Researcher: A phenylalanine at the end of a helix marks the site in question on our target, a HEPN domain-containing protein from Azospirillum.

The target sequence is: MRPATSESSSMAGEALLAWIRVADLDIKAIRNNLFGPDPTADIAAYHCQQAAEKLVKALLLAADIHPPKTHDIEALVDRLPNGHPLLPLIAPLGRFTEFVTSARYPGPDPFADVSSGLSIADVASWLAEIQGVRAEIVRFLEVSP

The starting minibinder, 83 residues long, is: MTFKSPQELQDYLRSLSLEESFAEVNRIIGNPDSFSLDDVKRPNASPSAIEQARREADEAFERGDLAAAAIGYVLANAAEARR

Predicted complex (target, then binder):
């Protein structure tokens, strides 16, 4: 059996780091849409979904599992082995799947807010959760994105 | 430290400087790097927007989400201070 080459390990590590780095762009977008001059909780929540999806995809790659093309975070988490140490941390991220699109249309009442129940403070608490998940993933995988 | 009412939490956060209140929020959520006053770039919050943020923080407190409540109050306080 041929051992993995350093180039092969480096390319796998590069892909993993790339997912974390793109997740970091979404984390930046969450912050900008919460704390910037024109805050929009709905758009920040969309980027919560994007960041969470990419962090889970990084974990799948680290487990040598090819991530399927889906935005369904629960489906992505289900691809990890049942005993994975980070499952309790990442499974709650599945709830962000509902924010995957701006197709959260207003309901039949045009004056009802599509983000009823979404506040800047709520999404900011989700940002803190996602930043903590990112930090724990980085620590668990022993990587430097 | 525990809080029996939204007013208790608000009074506590108001007893701190704005900078101290953000540090205290980070301690409450268990992540010292989550937020800083310098991250907040909102130039023109209206009085009604500030009041709505406080009502939303009250609702977060009532459902037991201390982190969201504390975040909401300090953001509202910062916006009020900048008016």
């Amino acid at each position: 059996m041929r051992p993995a080459t350093s180039e092969s390990s480096s390319m796998a590590g590069e892909a993993l780091l790339a997912w974390i780095r793109v997740a970091d762009l979404d984390i930046k977008a969450i912050r900008n849409n919460l704390f910037g001059p024109d805050p929009t909780a709905d758009i920040a929540a969309y980027h919560c979904q994007q960041a969470a999806e990419k962090l889970v995809k990084a974990l799948l790659l680290a487990a040598d599992i090819h991530p399927p093309k889906t935005h369904d975070i629960e489906a992505l988490v289900d691809r990890l082995p049942n005993g994975h140490p980070l499952l309790p941390l990442i499974a709650p991220l599945g709830r962000f799947t509902e924010f995957v699109t701006s197709a959260r249309y207003p309901g039949p009442d045009p004056f009802a807010d599509v983000s009823s129940g979404l506040s800047i403070a709520d999404v900011a608490s989700w940002l803190a959760e996602i930043q903590g998940v990112r930090a724990e993933i980085v620590r668990f995988l022993e990587v430097s994105p | 430290m525990t809080f029996k009412s939204p007013q208790e939490l608000q009074d506590y956060l108001r007893s701190l400087s704005l900078e101290e209140s953000f540090a205290e929020v980070n301690r409450i959520i268990g992540n010292p790097d989550s937020f800083s006053l310098d991250d907040v770039k909102r130039p023109n919050a209206s009085p009604s927007a500030i009041e709505q943020a406080r009502r939303e923080a009250d609702e977060a407190f009532e459902r037991g989400d201390l982190a969201a409540a504390a975040i909401g109050y300090v953001l509202a306080n910062a916006a009020e201070a900048r008016r």

Modeller: Every structure and outcome here is a model's prediction, not an experimental result.

Researcher: The first change is A53L, in binder helix 4. The start has no reliable placement on the target, so the alanine's contacts are unknown. Is predicted binding lost?

Modeller: No, there is a large predicted gain, and this variant becomes the incumbent, the design on which further changes are made. L53 rests against target I120. The longer side chain probably supplies a hydrophobic contact that alanine cannot reach.

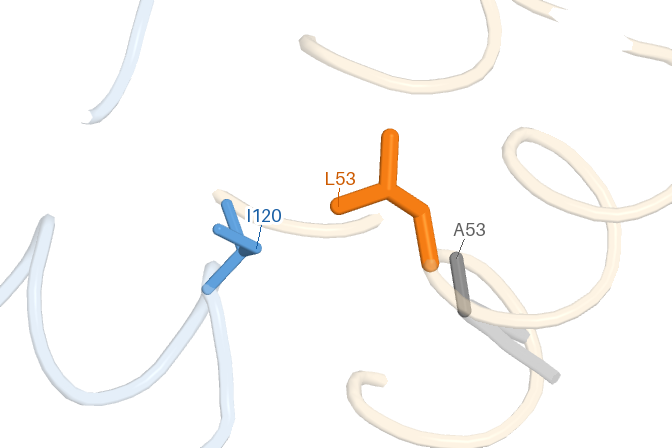
A53L beside target I120, with the old side chain gray, the new one orange and target residues blue. In every panel, a dashed line is a polar contact in that particular model; a bond that most other predictions lack is treated as absent in the text.

Researcher: Binder S34, in a loop, hydrogen-bonds through its backbone to target R31 and Q131. Is S34P likely to harm binding?

Modeller: Yes, it is predicted to be harmful. The proline only grazes target R31. Binder N31 and D33 pick up hydrogen bonds to target Q131, but binder F35 leaves target A124 and A128. Proline is rigid and lacks an amide hydrogen, so it may reshape the loop.

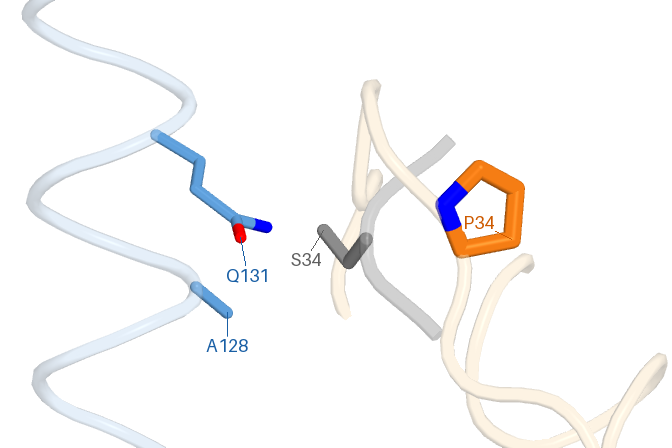
S34P with target A128 and Q131.

Researcher: The binder's own F35, in that loop, nestles against target F35, A124, L127 and A128. Would I regret ordering F35Y?

Modeller: Probably; predicted binding gets far worse, and the model cannot place the variant with confidence. Tyrosine adds only a hydroxyl, but this nonpolar patch may offer it neither room nor a hydrogen-bond partner.

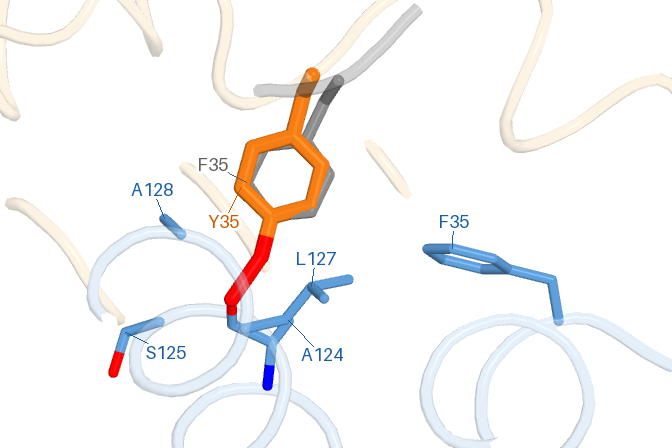
F35Y with target F35, A124, S125, L127 and A128.

Researcher: A68, in binder helix 5, just brushes target A121, D122 and S125. What is the expected outcome of A68L?

Modeller: Greatly diminished binding is expected, with no dependable arrangement of the complex. The gap between the helices may be too shallow for leucine.

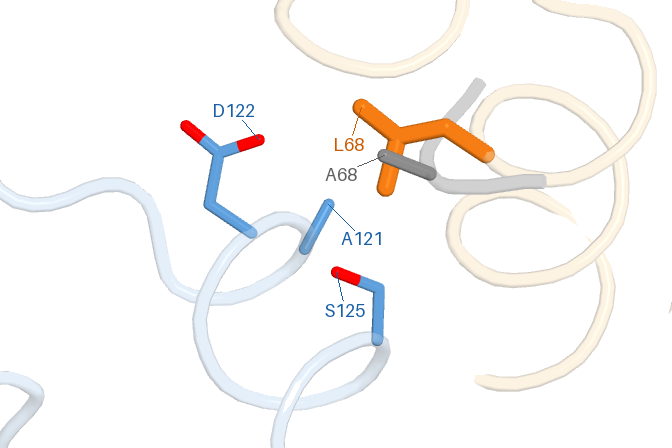
A68L with target A121, D122 and S125.

Researcher: A68Q puts a polar side chain in place of that same lightly touching alanine. Does it tighten or loosen the modelled complex?

Modeller: It loosens the modelled complex greatly, again leaving the placement uncertain. Since a polar and a nonpolar residue both fail, their length is the likelier problem.

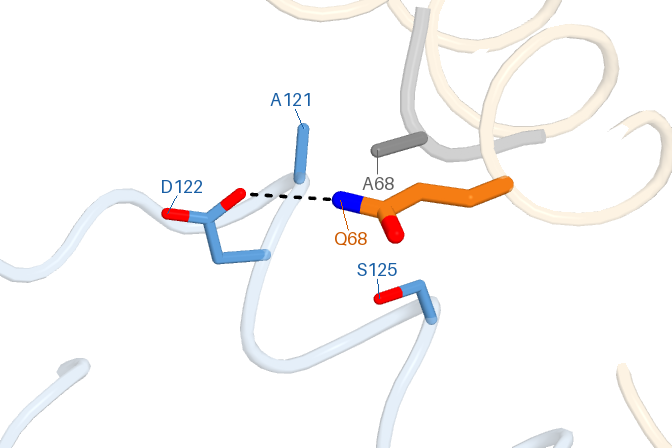
A68Q with target A121, D122 and S125.

Researcher: E56, in binder helix 4, lies against target S119 and hydrogen-bonds to the backbone of I120 and A121. Does the E56I variant bind more tightly than the incumbent?

Modeller: No, it is predicted to bind far less tightly, and no credible complex emerges. The target's I120 and A121 begin a helix, where backbone amides lack their usual partners. Glutamate probably caps that end, which isoleucine cannot do.

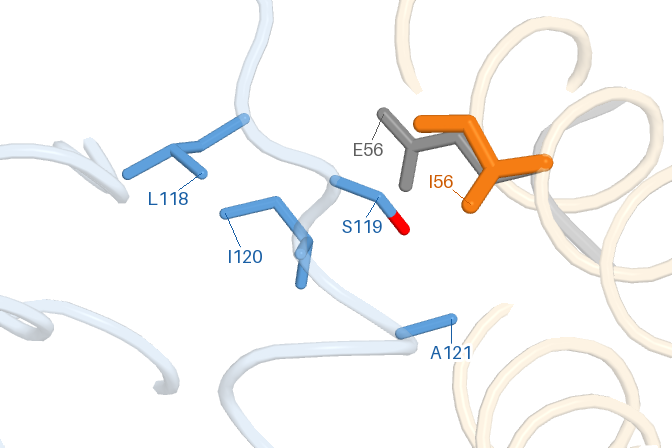
E56I laid onto the earlier design's pose, with target L118, S119, I120 and A121.

Researcher: Is predicted binding lost with E56F, which trades that hydrogen-bonding glutamate for an aromatic ring?

Modeller: Yes, it declines steeply in the prediction, and the binder has no settled position. Extra nonpolar surface apparently cannot replace the bonds to the target backbone.

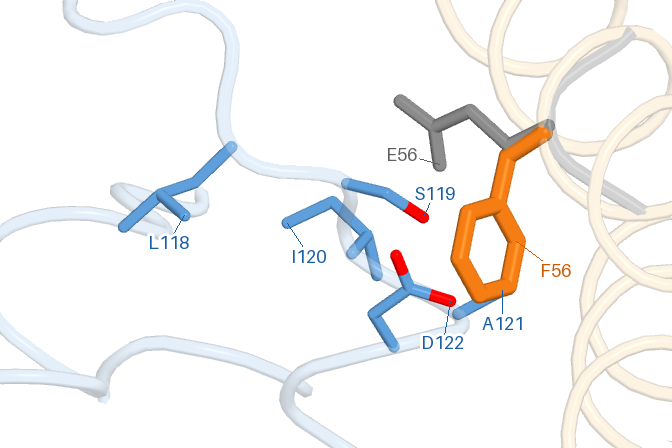
E56F laid onto the earlier design's pose, with target residues L118 through D122.

Researcher: Back to binder A68 and its faint contact with target A121, D122 and S125. Is A68T likely to be harmful?

Modeller: No, it is predicted to be beneficial, and joins A53L in the incumbent. T68 fits against those same residues and hydrogen-bonds to S125, while binder E56 gains packing with target I120. Threonine seems compact enough for the gap, with a hydroxyl suited to the serine opposite.

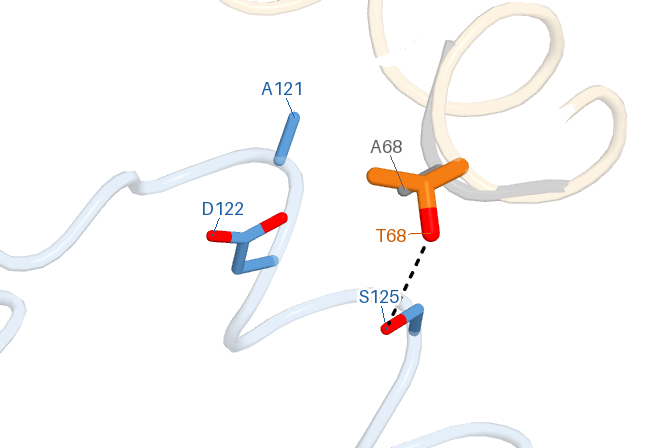
A68T with target A121, D122 and S125.

Researcher: R63, in binder helix 4, forms a salt bridge with target D122. Is R63Q something I'd regret ordering?

Modeller: Probably; computed binding gets much worse. Q63 makes no lasting contact with the target. Binder R42 also loses its packing with target P37, as does binder E56 with target I120. The shorter, neutral glutamine gives up a charge pair that may steady the wider interface.

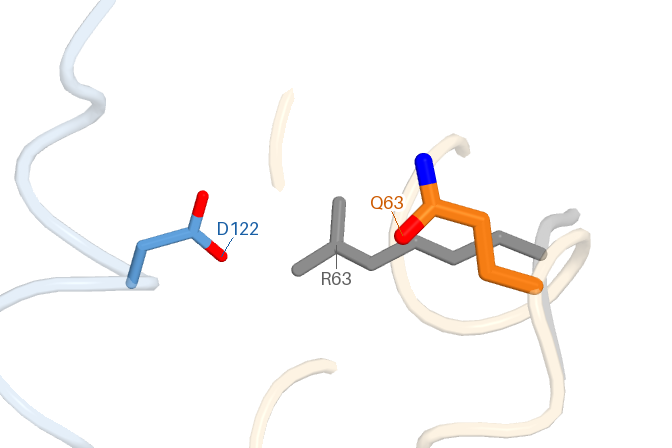
R63Q with target D122.

Researcher: G72, in binder helix 5, makes only glancing contact with target A121. What should I expect from G72L?

Modeller: Much weaker predicted binding, with no trustworthy docking. Having no side chain may be what lets this part of the helix approach the target, so leucine would push the two apart.

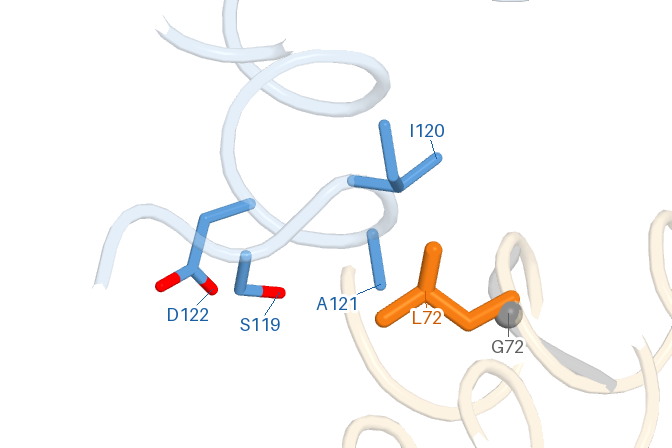
G72L laid onto the earlier design's pose, with target S119, I120, A121 and D122.

Researcher: P43 sits in a binder loop and has no consistent target contact. In the model, does P43M tighten or loosen the complex?

Modeller: It tightens the modelled complex, so the incumbent now carries A53L, A68T and P43M. M43 leans on target F35, and their backbones hydrogen-bond. Binder N44 gains a similar backbone bond with target G36, although binder R42 leaves target P37. Replacing proline frees an amide and probably lets the loop pair with the target, but that effect isn't separated from the methionine's packing.

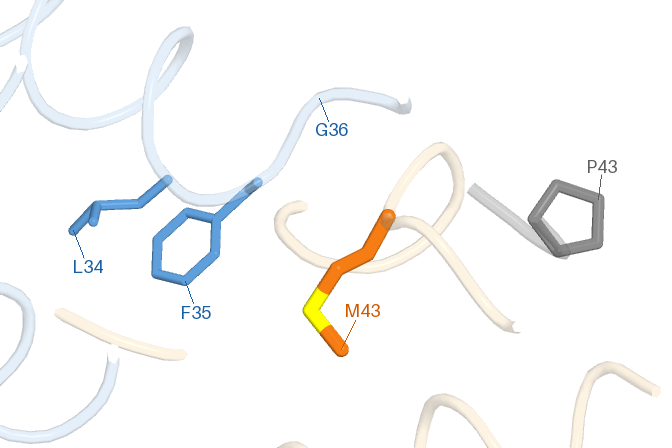
P43M, with the old binder laid onto the new pose, beside target L34, F35 and G36.

Researcher: Binder E56 now touches target S119 and I120 and still bonds to the backbone of I120 and A121. Does the E56R variant bind more tightly than the incumbent?

Modeller: No, far less tightly in the prediction. R56 finds a salt bridge with target D122, but the capping bonds go. Binder I29 also leaves target A128, and binder M43 and N44 lose their hydrogen bonds to target F35 and P37. The new charge pair seems a poor trade for the cap.

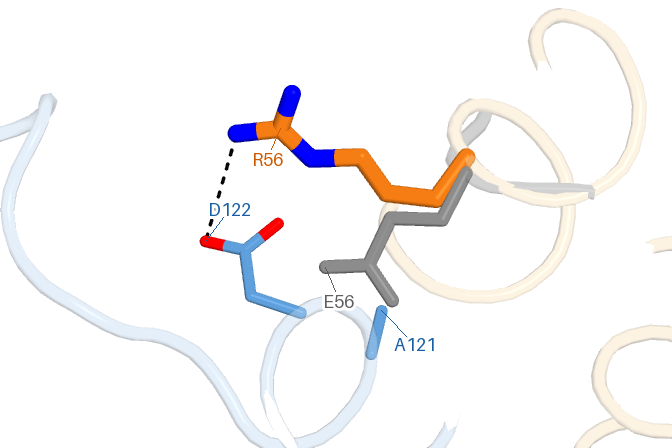
E56R, with the old binder laid onto the new pose, beside target A121 and D122.

Researcher: Binder T68 sits against target A121 and D122 and hydrogen-bonds to S125. Is binding lost with T68D?

Modeller: Yes, predicted binding falls sharply, and the model finds no convincing fit. Aspartate is close to threonine in size, so the likely trouble is its negative charge beside target D122, perhaps along with the loss of the methyl group.

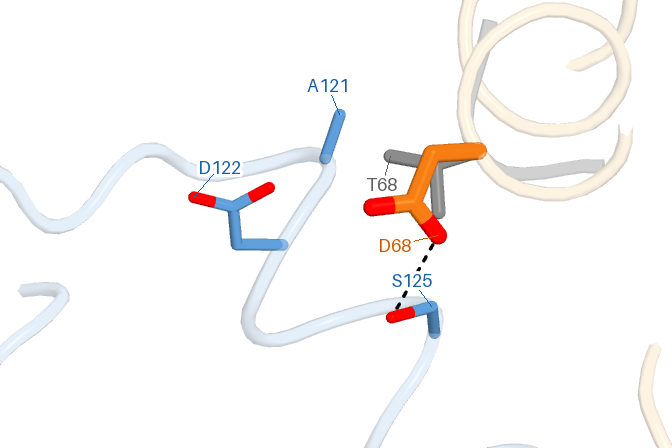
T68D with target A121, D122 and S125.

Researcher: Binder loop residue N44 pairs with the backbone of target G36, touches P37 and hydrogen-bonds to that proline's backbone. Is N44D likely to do harm?

Modeller: No, it is predicted to be about neutral, and the incumbent keeps N44. D44 still touches target P37 but loses the hydrogen bonds. The contacts don't explain why that costs so little.

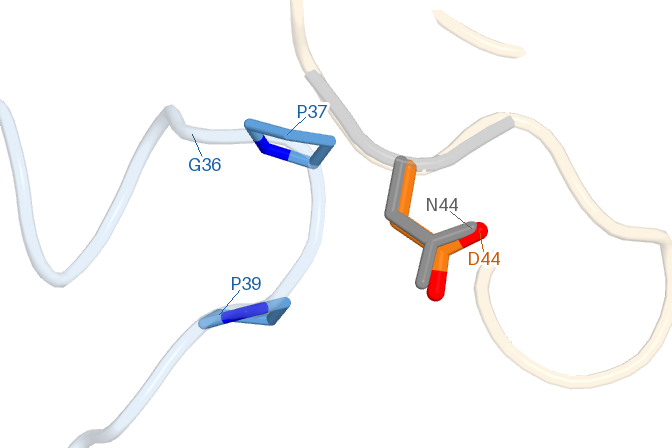
N44D with target G36, P37 and P39.

Researcher: Binder L53 rests on target I120. Would I regret ordering its isomer, with L53I?

Modeller: Probably; modelled binding gets far worse. I53 still meets I120, and binder M43 gains contact with target P39. However, binder E56 loses its packing with I120, and binder N44 its bonds to target G36 and P37. Branching nearer the backbone may shift how the binder sits, though the contacts hardly explain so large a drop.

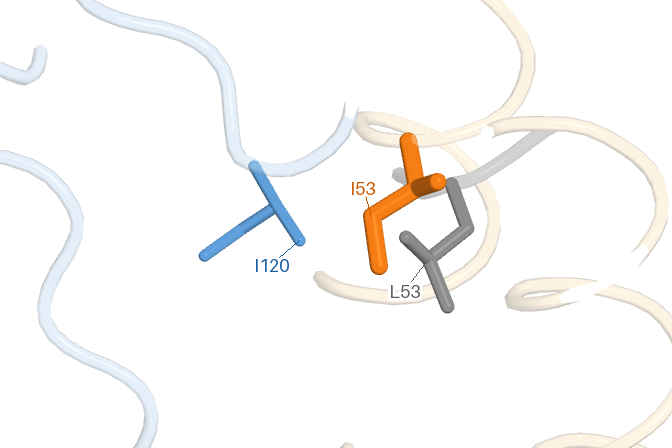
L53I with target I120.

Researcher: In the incumbent, binder F35 lies against target F35, A124 and A128. What is the expected outcome of F35L?

Modeller: Binding is expected to weaken greatly. L35 touches target L127 instead. Binder D39 and R42 gain contacts with target R31 and N32, respectively, but binder S34 and N44 lose hydrogen bonds. Taken with F35Y, this suggests the patch needs a broad ring with no polar tip.

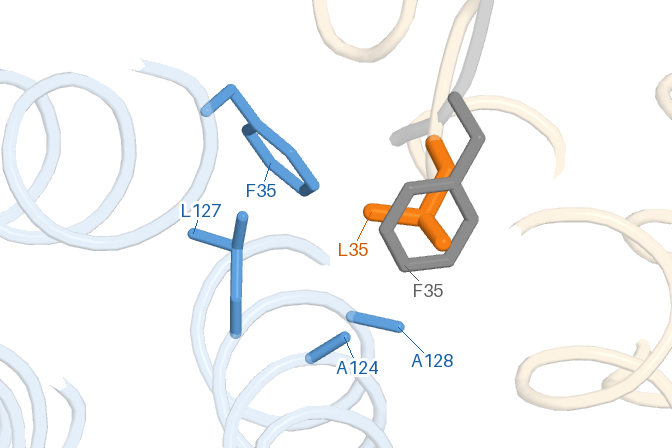
F35L with target F35, A124, L127 and A128.

Researcher: Does G72I, at the binder glycine that skims target A121, tighten or loosen the complex?

Modeller: It loosens the computed complex severely, leaving no reliable binding geometry. As with leucine, there is probably no room for a bulky side chain.

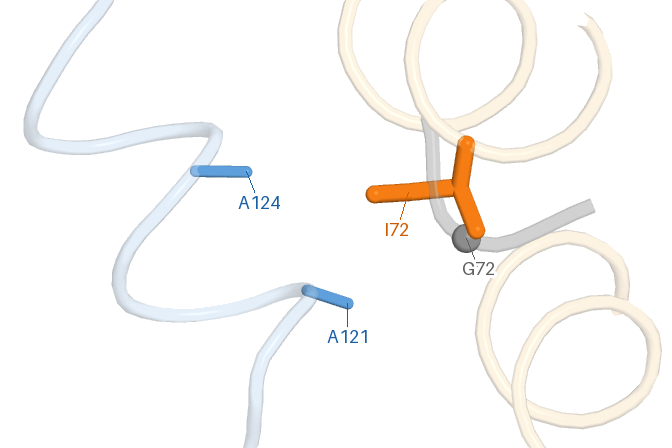
G72I with target A121 and A124.

Researcher: E56L replaces the binder glutamate that holds the backbone of target I120 and A121. Does this variant bind more tightly than the incumbent?

Modeller: No, it is predicted to bind much less tightly, and its position is unresolved. Like isoleucine, phenylalanine and arginine, leucine has no side-chain acceptor for those amides, which probably accounts for their shared outcome.

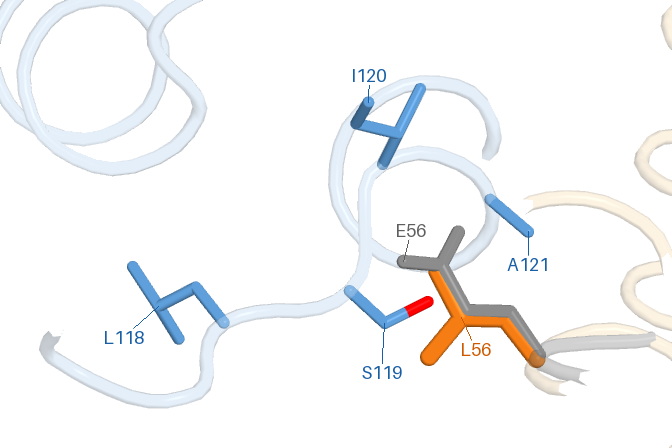
E56L laid onto the earlier design's pose, with target L118, S119, I120 and A121.

Researcher: Which design comes out best overall?

Modeller: The one carrying P43M, A53L and A68T. It ranks far above the start, and its interface is predicted with confidence.

Its sequence is: MTFKSPQELQDYLRSLSLEESFAEVNRIIGNPDSFSLDDVKRMNASPSAIEQLRREADEAFERGDLATAAIGYVLANAAEARR

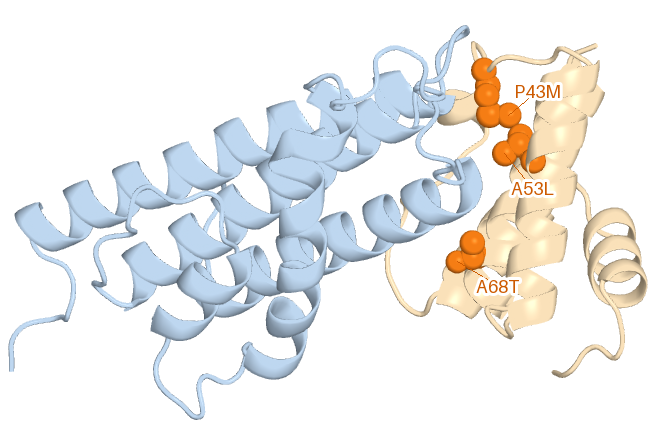
The whole final complex, with the target pale blue, the binder pale orange and the side chains from P43M, A53L and A68T as orange spheres.

Researcher: So what does this target want from a binder?

Modeller: Around the target helix that begins at I120, the predictions favor glutamate at binder position 56 to cap the backbone, leucine at 53 against I120, and arginine at 63 to pair with D122. They favor threonine at binder position 68, small and able to bond with target S125, and glycine at 72 beside target A121.

Around target F35, they favor phenylalanine at binder position 35 and methionine at 43, which offers both packing and a free backbone amide. Binder S34 bonds to target R31 through its backbone, while position 44 accepts asparagine or aspartate. Binder I29, I71 and L75 add nonpolar contacts and D39 forms a salt bridge with target R31, but no variant tests them.

In the binder, the predictions argue against proline at 34, tyrosine or leucine at 35, isoleucine at 53, nonpolar or positive residues at 56, and losing the charge at 63. They also disfavor long or negative side chains at 68 and bulk at 72, where a light contact need not mean there is space to fill.